# Fitting a minibinder to TusA, one side chain at a time

The site on TusA, a sulfurtransferase from Psychrobacter, poses a mixed chemical problem. Leucines, a methionine and a phenylalanine lie among charged and polar residues, so a binder must cover oily surface while accommodating groups that need water or a hydrogen-bonding partner. Here a 94-residue minibinder meets that site, mainly through its fourth helix and the tail beyond it.

All structures here are modeled, and every effect on binding is an estimate untested by experiment.

Target sequence: MINISLANSEHQALAQSHLDTLNSSDLEALEAAAPQLTISALVDGRGMACPMPLLKTKVALRSVQPSESVYILATDPNSKTDLAAFCQQAGLQLVLSTATNESSPDGLEKLDTIFHLIITKTNGN

Starting binder: SAEALRERIIRELERRVREAKRKVAGEIRRKGIRSREGKLVVIEAHVFKELLREGQPDLFAEAFEAMMRVYGLSEREGRRVHREARVKAVAEYQ

In silico complex, binder last:
């Protein structure tokens, strides 16, 4: 079960809409890794170059309680790599790292690849 | 022009890169870092932490270019050093 606990209703809706774009394989893996997932922060790093999504994620983690999670959206492939390395170095749990592709409304053009990462704050971090 | 401004910024960062080498010599010695890439990571991470403290994370790309110029890094070597340095800097930044 994924629980989105964000105070801002627009951020709540944004997080839910992006979770709804994940395929069933990613959702099954996420459920297996985190059966009781609580997302308490959203980092919308789309359109930002590294290191901005990484930096914003570190700042967001300061307000996240242990065992709660941060949902990060990014479009720069360097940010995906940075976040994975940061989790390794900081002892954080990376429970989702996947990509989705957007198409234009008419379906004729591919838009940006969106990277989706969910990081769970562990005890002692 | 924007190109001229960027070049001036990079040249100033070259000076900071050279200064950073002296500032981190103690860390390199204490941690027993012997490899060239390991030393370069510590140097670049120091510059990145200075930029973070000054509120200028958008200059990481220019600092990377300055590192490449000062130390003659290949693109492949530079990308490894750059990635490790920015992760180290953000992890350590207060």
């Amino acid at each position: 079960m994924i629980n989105i606990s964000l105070a801002n209703s627009e951020h709540q809706a944004l997080a839910q809409s992006h979770l709804d774009t994940l395929n069933s394989s990613d959702l099954e893996a996420l459920e297996a890794a985190a059966p009781q997932l609580t997302i308490s922060a959203l980092v919308d790093g789309r359109g930002m170059a590294c290191p901005m999504p990484l930096l914003k994620t570190k700042v967001a983690l300061r307000s996240v309680q242990p065992s709660e999670s941060v949902y990060i959206l990014a479009t720069d492939p360097n940010s995906k790599t940075d976040l994975a390395a940061f989790c390794q170095q900081a002892g954080l749990q990376l429970v989702l790292s996947t990509a989705t592709n957007e198409s234009s409304p008419d379906g004729l053009e591919k838009l940006d690849t969106i990277f989706h990462l969910i990081i769970t704050k562990t005890n002692g971090n | 022009s924007a190109e001229a401004l960027r070049e001036r910024i990079i040249r100033e960062l070259e000076r900071r890169v050279r200064e950073a080498k002296r500032k981190v010599a103690g860390e390199i010695r204490r941690k027993g870092i012997r490899s060239r890439e390991g030393k370069l990571v510590v140097i670049e991470a120091h510059v990145f932490k200075e930029l973070l403290r000054e509120g200028q994370p958008d200059l990481f790309a220019e600092a990377f270019e300055a590192m490449m110029r000062v130390y003659g890094l290949s693109e492949r070597e530079g990308r490894r050093v750059h990635r490790e340095a920015r992760v180290k800097a953000v992890a350590e930044y207060q």

Each trial makes substitutions in the best binder so far, called the parent, and is judged against it.

## 1. V87H

The binder's V87, in helix 4, packs against target residues D82, A85 and F86. What happens with a histidine ring there?

Result: V87H is predicted to weaken binding greatly, and the model cannot place the binder reliably. Histidine is probably too large or too polar for this spot.

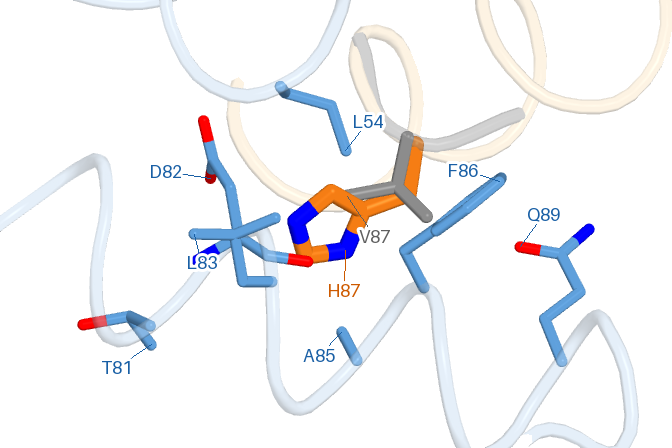
V87H overlaid on the parent's pose near target D82, A85 and F86, with the old side chain gray, the new one orange and target residues blue. Each close-up shows one of several predicted models, with close polar atoms joined by dashes; the text goes by what most predictions agree on, which may be fewer bonds.

## 2. V87Q + K88Q

Beside the binder's V87, K88 only grazes target Q89. How do two glutamines fare?

Result: The pair makes a far poorer predicted binder, with no dependable pose. Losing valine's nonpolar packing is a plausible cause, though the two effects cannot be separated.

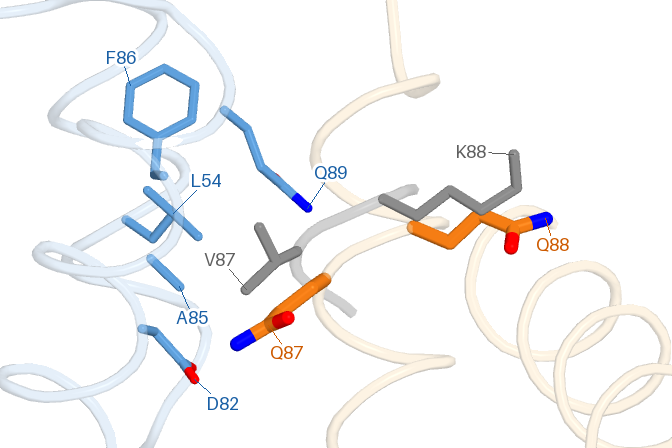
V87Q + K88Q with target D82, A85, F86 and Q89.

## 3. L52M + E92L

The binder's L52, in helix 2, rests on target L55, while its E92 brushes target K58. What do methionine and leucine do in their places?

Result: Predicted binding drops sharply, and the pose is uncertain. Methionine is more flexible than leucine, and E92L removes a negative charge near a lysine. Either could contribute.

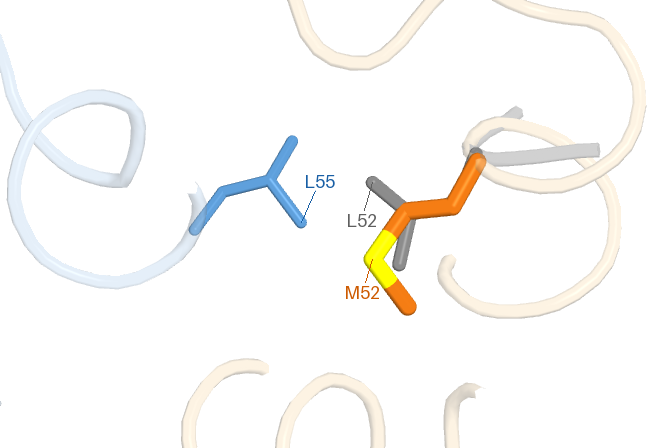
L52M beside target L55.

## 4. K88L

Does leucine suit binder position 88, where lysine makes only glancing contact with target Q89?

Result: K88L is predicted to weaken binding, and no reliable pose emerges. So faint an original contact does not explain the loss.

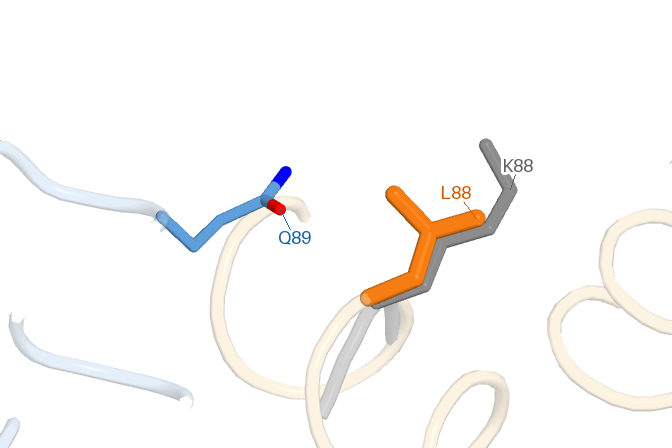
K88L beside target Q89.

## 5. A91L

The binder's A91, late in helix 4, touches target F86 and makes a backbone hydrogen bond with target K58. Is there room for leucine?

Result: A91L is predicted to strengthen binding and becomes the parent. Leucine keeps both contacts and also reaches target Q89 and A90, probably covering surface that alanine leaves open. The gain comes even though binder Q94 loses its backbone hydrogen bond with target R62.

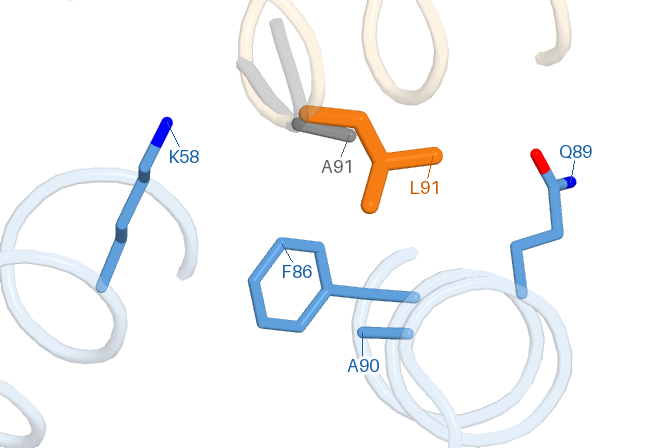
A91L with target K58, F86, Q89 and A90.

## 6. F60M + V90T

The binder's F60, in helix 3, lies on target P51. Its V90 packs against target L54 and K58, with a backbone hydrogen bond to the latter. How do methionine and threonine compare?

Result: This is a much poorer predicted binder, without a trustworthy pose. One substitution removes an aromatic face from a proline ring, and the other puts a hydroxyl into a nonpolar contact. Their shares of the loss are unknown.

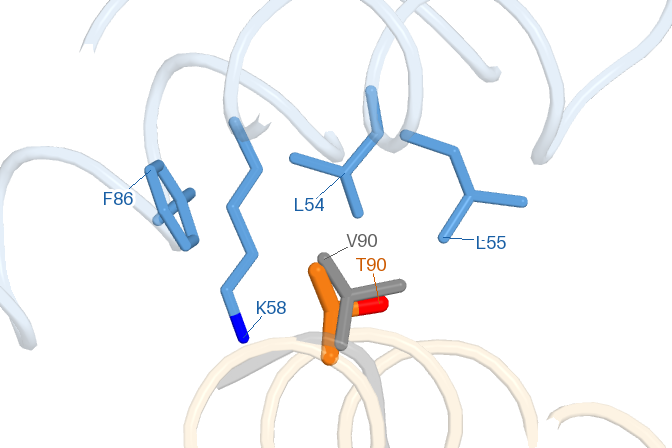
V90T with target L54, L55, K58 and F86.

## 7. L52P

What follows when proline replaces the binder's L52, which leans on target L55?

Result: L52P is predicted to weaken binding severely, leaving the pose unresolved. Proline has less reach and lacks the backbone NH that helices use, so it may disturb both the contact and helix 2.

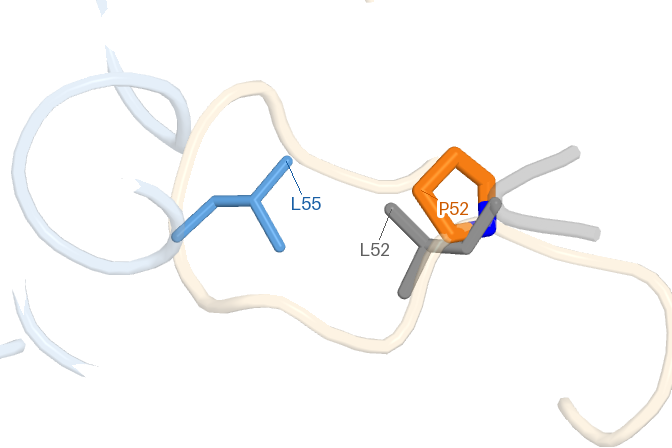
L52P overlaid on the parent's pose beside target L55.

## 8. V87L

Leucine is nonpolar like valine, but one carbon larger. How does it fit where the binder's V87 meets target D82, A85 and F86?

Result: V87L is a poorer predicted binder. Leucine keeps target A85 and F86 but trades D82 for Q89. Binder R86 gains packing on target D82, while binder L91 loses target A90. Together with the histidine and glutamine variants, this suggests a space best suited to a compact nonpolar side chain.

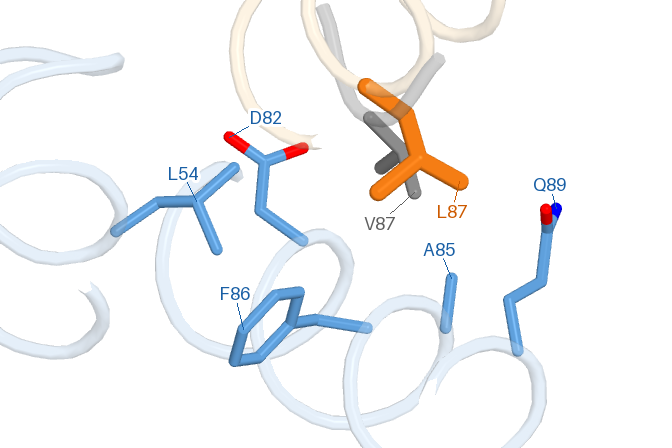
V87L with target D82, A85, F86 and Q89.

## 9. L91W

The binder's L91 covers target F86, Q89 and A90 and keeps the backbone hydrogen bond with K58. What does tryptophan do here?

Result: Predicted binding weakens. Tryptophan touches the same residues and retains the hydrogen bond, so the contacts offer no explanation. Its broad, rigid ring may simply fit less comfortably.

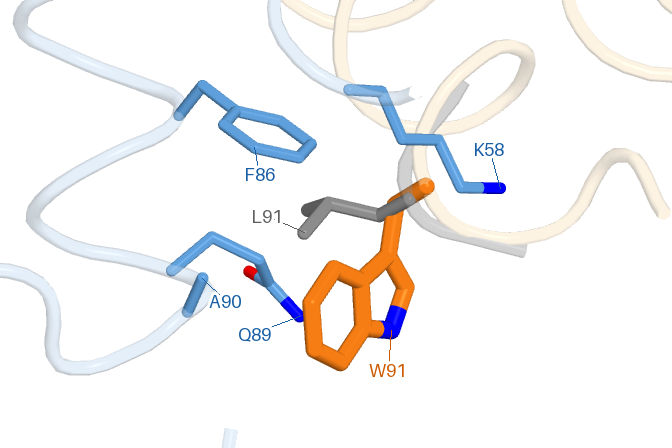
L91W with target K58, F86, Q89 and A90.

## 10. L91H

How does a smaller, more polar ring serve in place of the binder's L91, against target F86, Q89 and A90?

Result: L91H is predicted to weaken binding drastically, with no credible pose. Since alanine and both rings trail leucine, this position seems to favor a medium-sized aliphatic group.

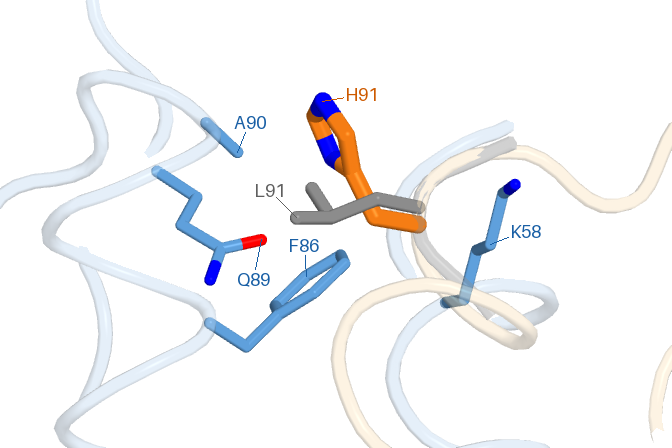
L91H with target K58, F86, Q89 and A90.

## 11. R86W

The binder's R86, in helix 4, packs on target C50 and forms a salt bridge with target D82. What if it becomes tryptophan?

Result: The variant is a far poorer predicted binder, and its placement is uncertain. Tryptophan cannot form the salt bridge, a likely cause, although its bulk could also matter.

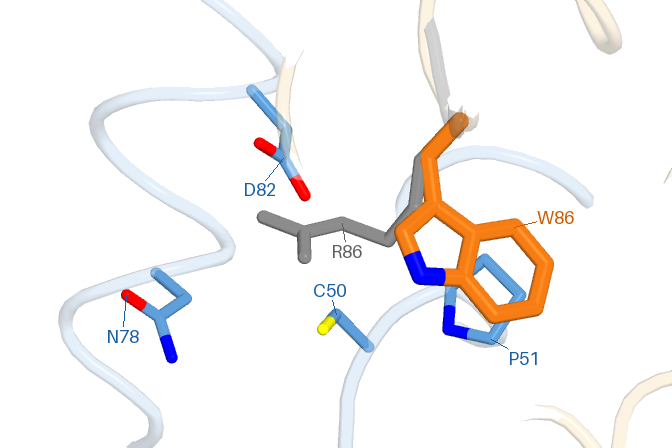
R86W with target C50, P51, N78 and D82.

## 12. Y93F

In the binder's tail, Y93 packs on target L55 and makes a backbone hydrogen bond with target K58. Does its hydroxyl matter?

Result: Y93F leaves predicted binding about the same, and the parent stays. The hydrogen bond survives and the L55 contact goes, while binder P57 picks up target P51. The hydroxyl appears dispensable.

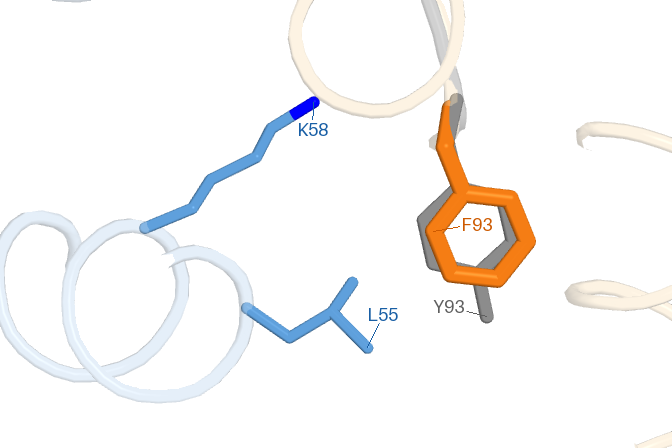
Y93F with target L55 and K58.

## 13. E62L

The binder's E62, in helix 3, has no consistent contact with the target. Does leucine here make a difference?

Result: E62L is predicted to strengthen binding and joins A91L in the parent. Leucine makes no steady target contact either, so any benefit is presumably indirect, perhaps through the binder's own packing or its overall charge.

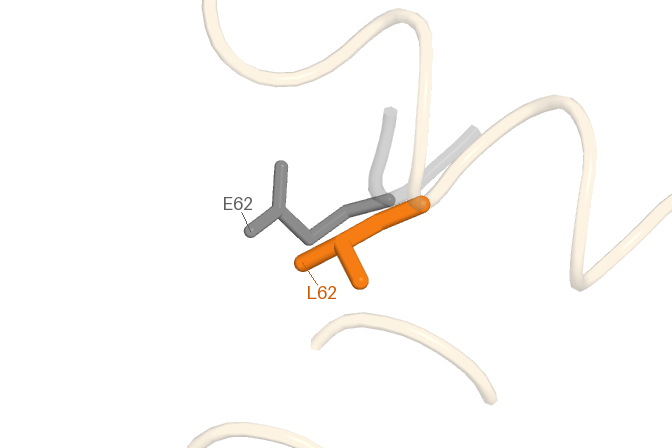
E62L, with no target residue near enough to draw.

## 14. P57V

The binder's P57, early in helix 3, sits against target M52 and L55. How does valine behave there?

Result: P57V makes a poorer predicted binder. Valine keeps target M52 but exchanges L55 for P51. Proline's rigid ring may hold this end of the helix in a better position.

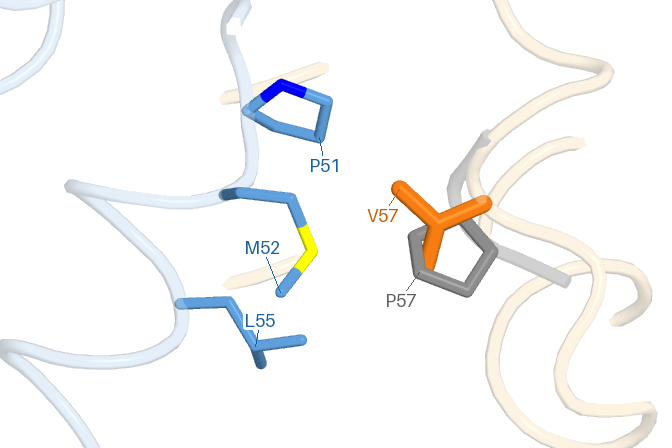
P57V with target P51, M52 and L55.

## 15. R86L

What does leucine do in place of the binder's R86, which touches target C50 and pairs with the charge of D82?

Result: R86L is predicted to weaken binding greatly. Leucine packs on target P51, L54 and D82, but the salt bridge is gone and neighboring contacts shift. Binder R83, V87 and V90 gain target T81, Q89 and L55, respectively. Meanwhile binder V87 loses target D82, L91 loses its hydrogen bond with K58, and Y93 loses L55. Two uncharged replacements now fare badly, suggesting that arginine's charge helps anchor the helix.

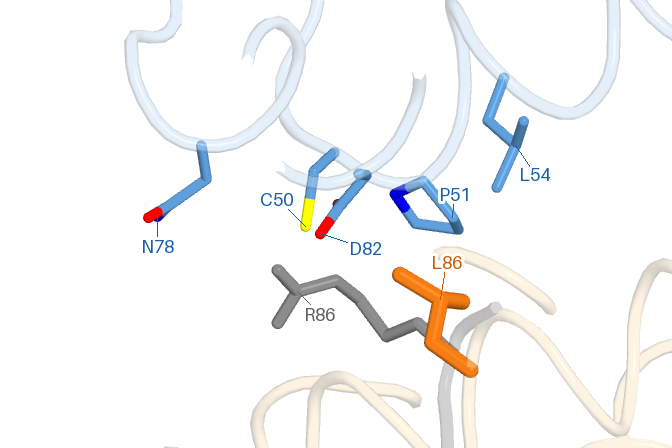
R86L with target C50, P51, L54, N78 and D82.

## 16. V90I + Y93M

The binder's V90 packs on target L54 and K58, and its Y93 on target L55. Both make backbone hydrogen bonds with K58. What do isoleucine and methionine change?

Result: The pair is a better predicted binder and becomes the parent. I90 adds target L55, M93 adds packing on target K58, and their earlier contacts persist. Binder R86 also packs on target D82. Fuller coverage of the leucines and the lysine's hydrocarbon stem may explain the gain, but neither substitution can be credited alone.

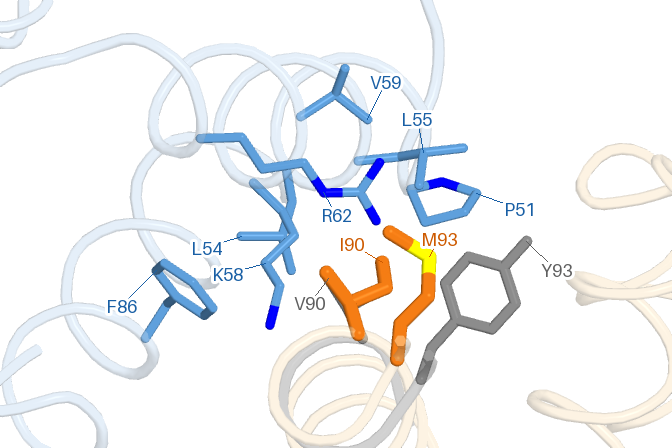
V90I + Y93M with target L54, L55, K58, V59 and R62.

## 17. G78A

The binder's G78 lies in helix 4 with no lasting target contact. Does alanine, which generally suits helices better, have an effect?

Result: Predicted binding is essentially unchanged, so the parent keeps glycine. Alanine also stays clear of the target.

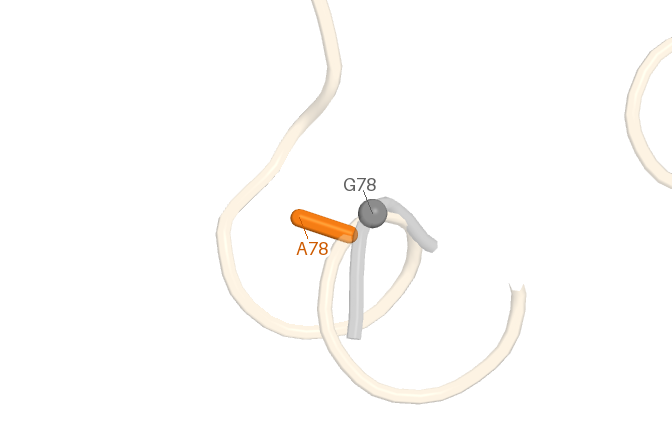
G78A, with no target residue close enough to show.

## 18. Q56K

The binder's Q56 sits in a loop without regular target contact. What does lysine's positive charge do there?

Result: Q56K is neither a better nor a poorer predicted binder to any clear degree, and it is not kept. Lysine likewise finds no steady partner on the target.

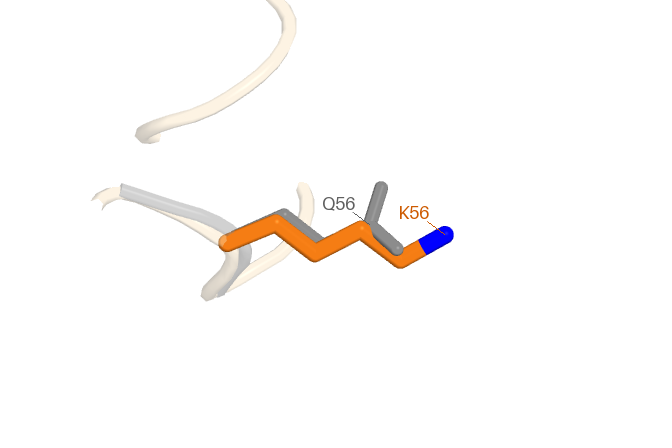
Q56K, with no target residue in drawing range.

## What this target wants

The best design comes from trial 16 and carries E62L + V90I + A91L + Y93M. It is a far better predicted binder than the starting design, with a confidently modeled interface. In it, binder R83 touches target T81, and binder Q94 again makes its backbone hydrogen bond with target R62.

Final binder: SAEALRERIIRELERRVREAKRKVAGEIRRKGIRSREGKLVVIEAHVFKELLREGQPDLFALAFEAMMRVYGLSEREGRRVHREARVKAILEMQ

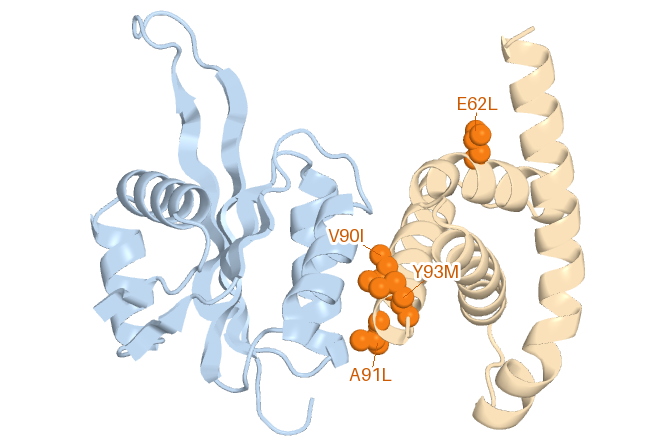
The whole final complex, with the target pale blue, the binder pale orange and side chains that differ from the start as orange spheres.

The predictions favor a charged anchor beside closely fitted nonpolar side chains. On binder helix 4, that means arginine at 86 to pair with target D82, compact valine at 87 against target A85 and F86, and leucine at 91 across target F86, Q89 and A90. Binder I90 and M93, favored as a pair, cover the patch formed by target L54, L55 and K58. Binder positions 90, 91 and 93 all keep backbone hydrogen bonds with that lysine.

The binder's L52, P57 and F60 supply further nonpolar packing on target P51, M52 and L55, though F60 is never varied alone. Away from the interface, leucine is favored at binder position 62 for reasons the contacts do not reveal.

In the binder, the predictions argue against uncharged replacements for R86, larger or polar side chains at 87, rings at 91, leucine at 88, valine at 57 and proline at 52. Extra hydrophobic bulk appears to help only where its shape fits and the salt bridge survives.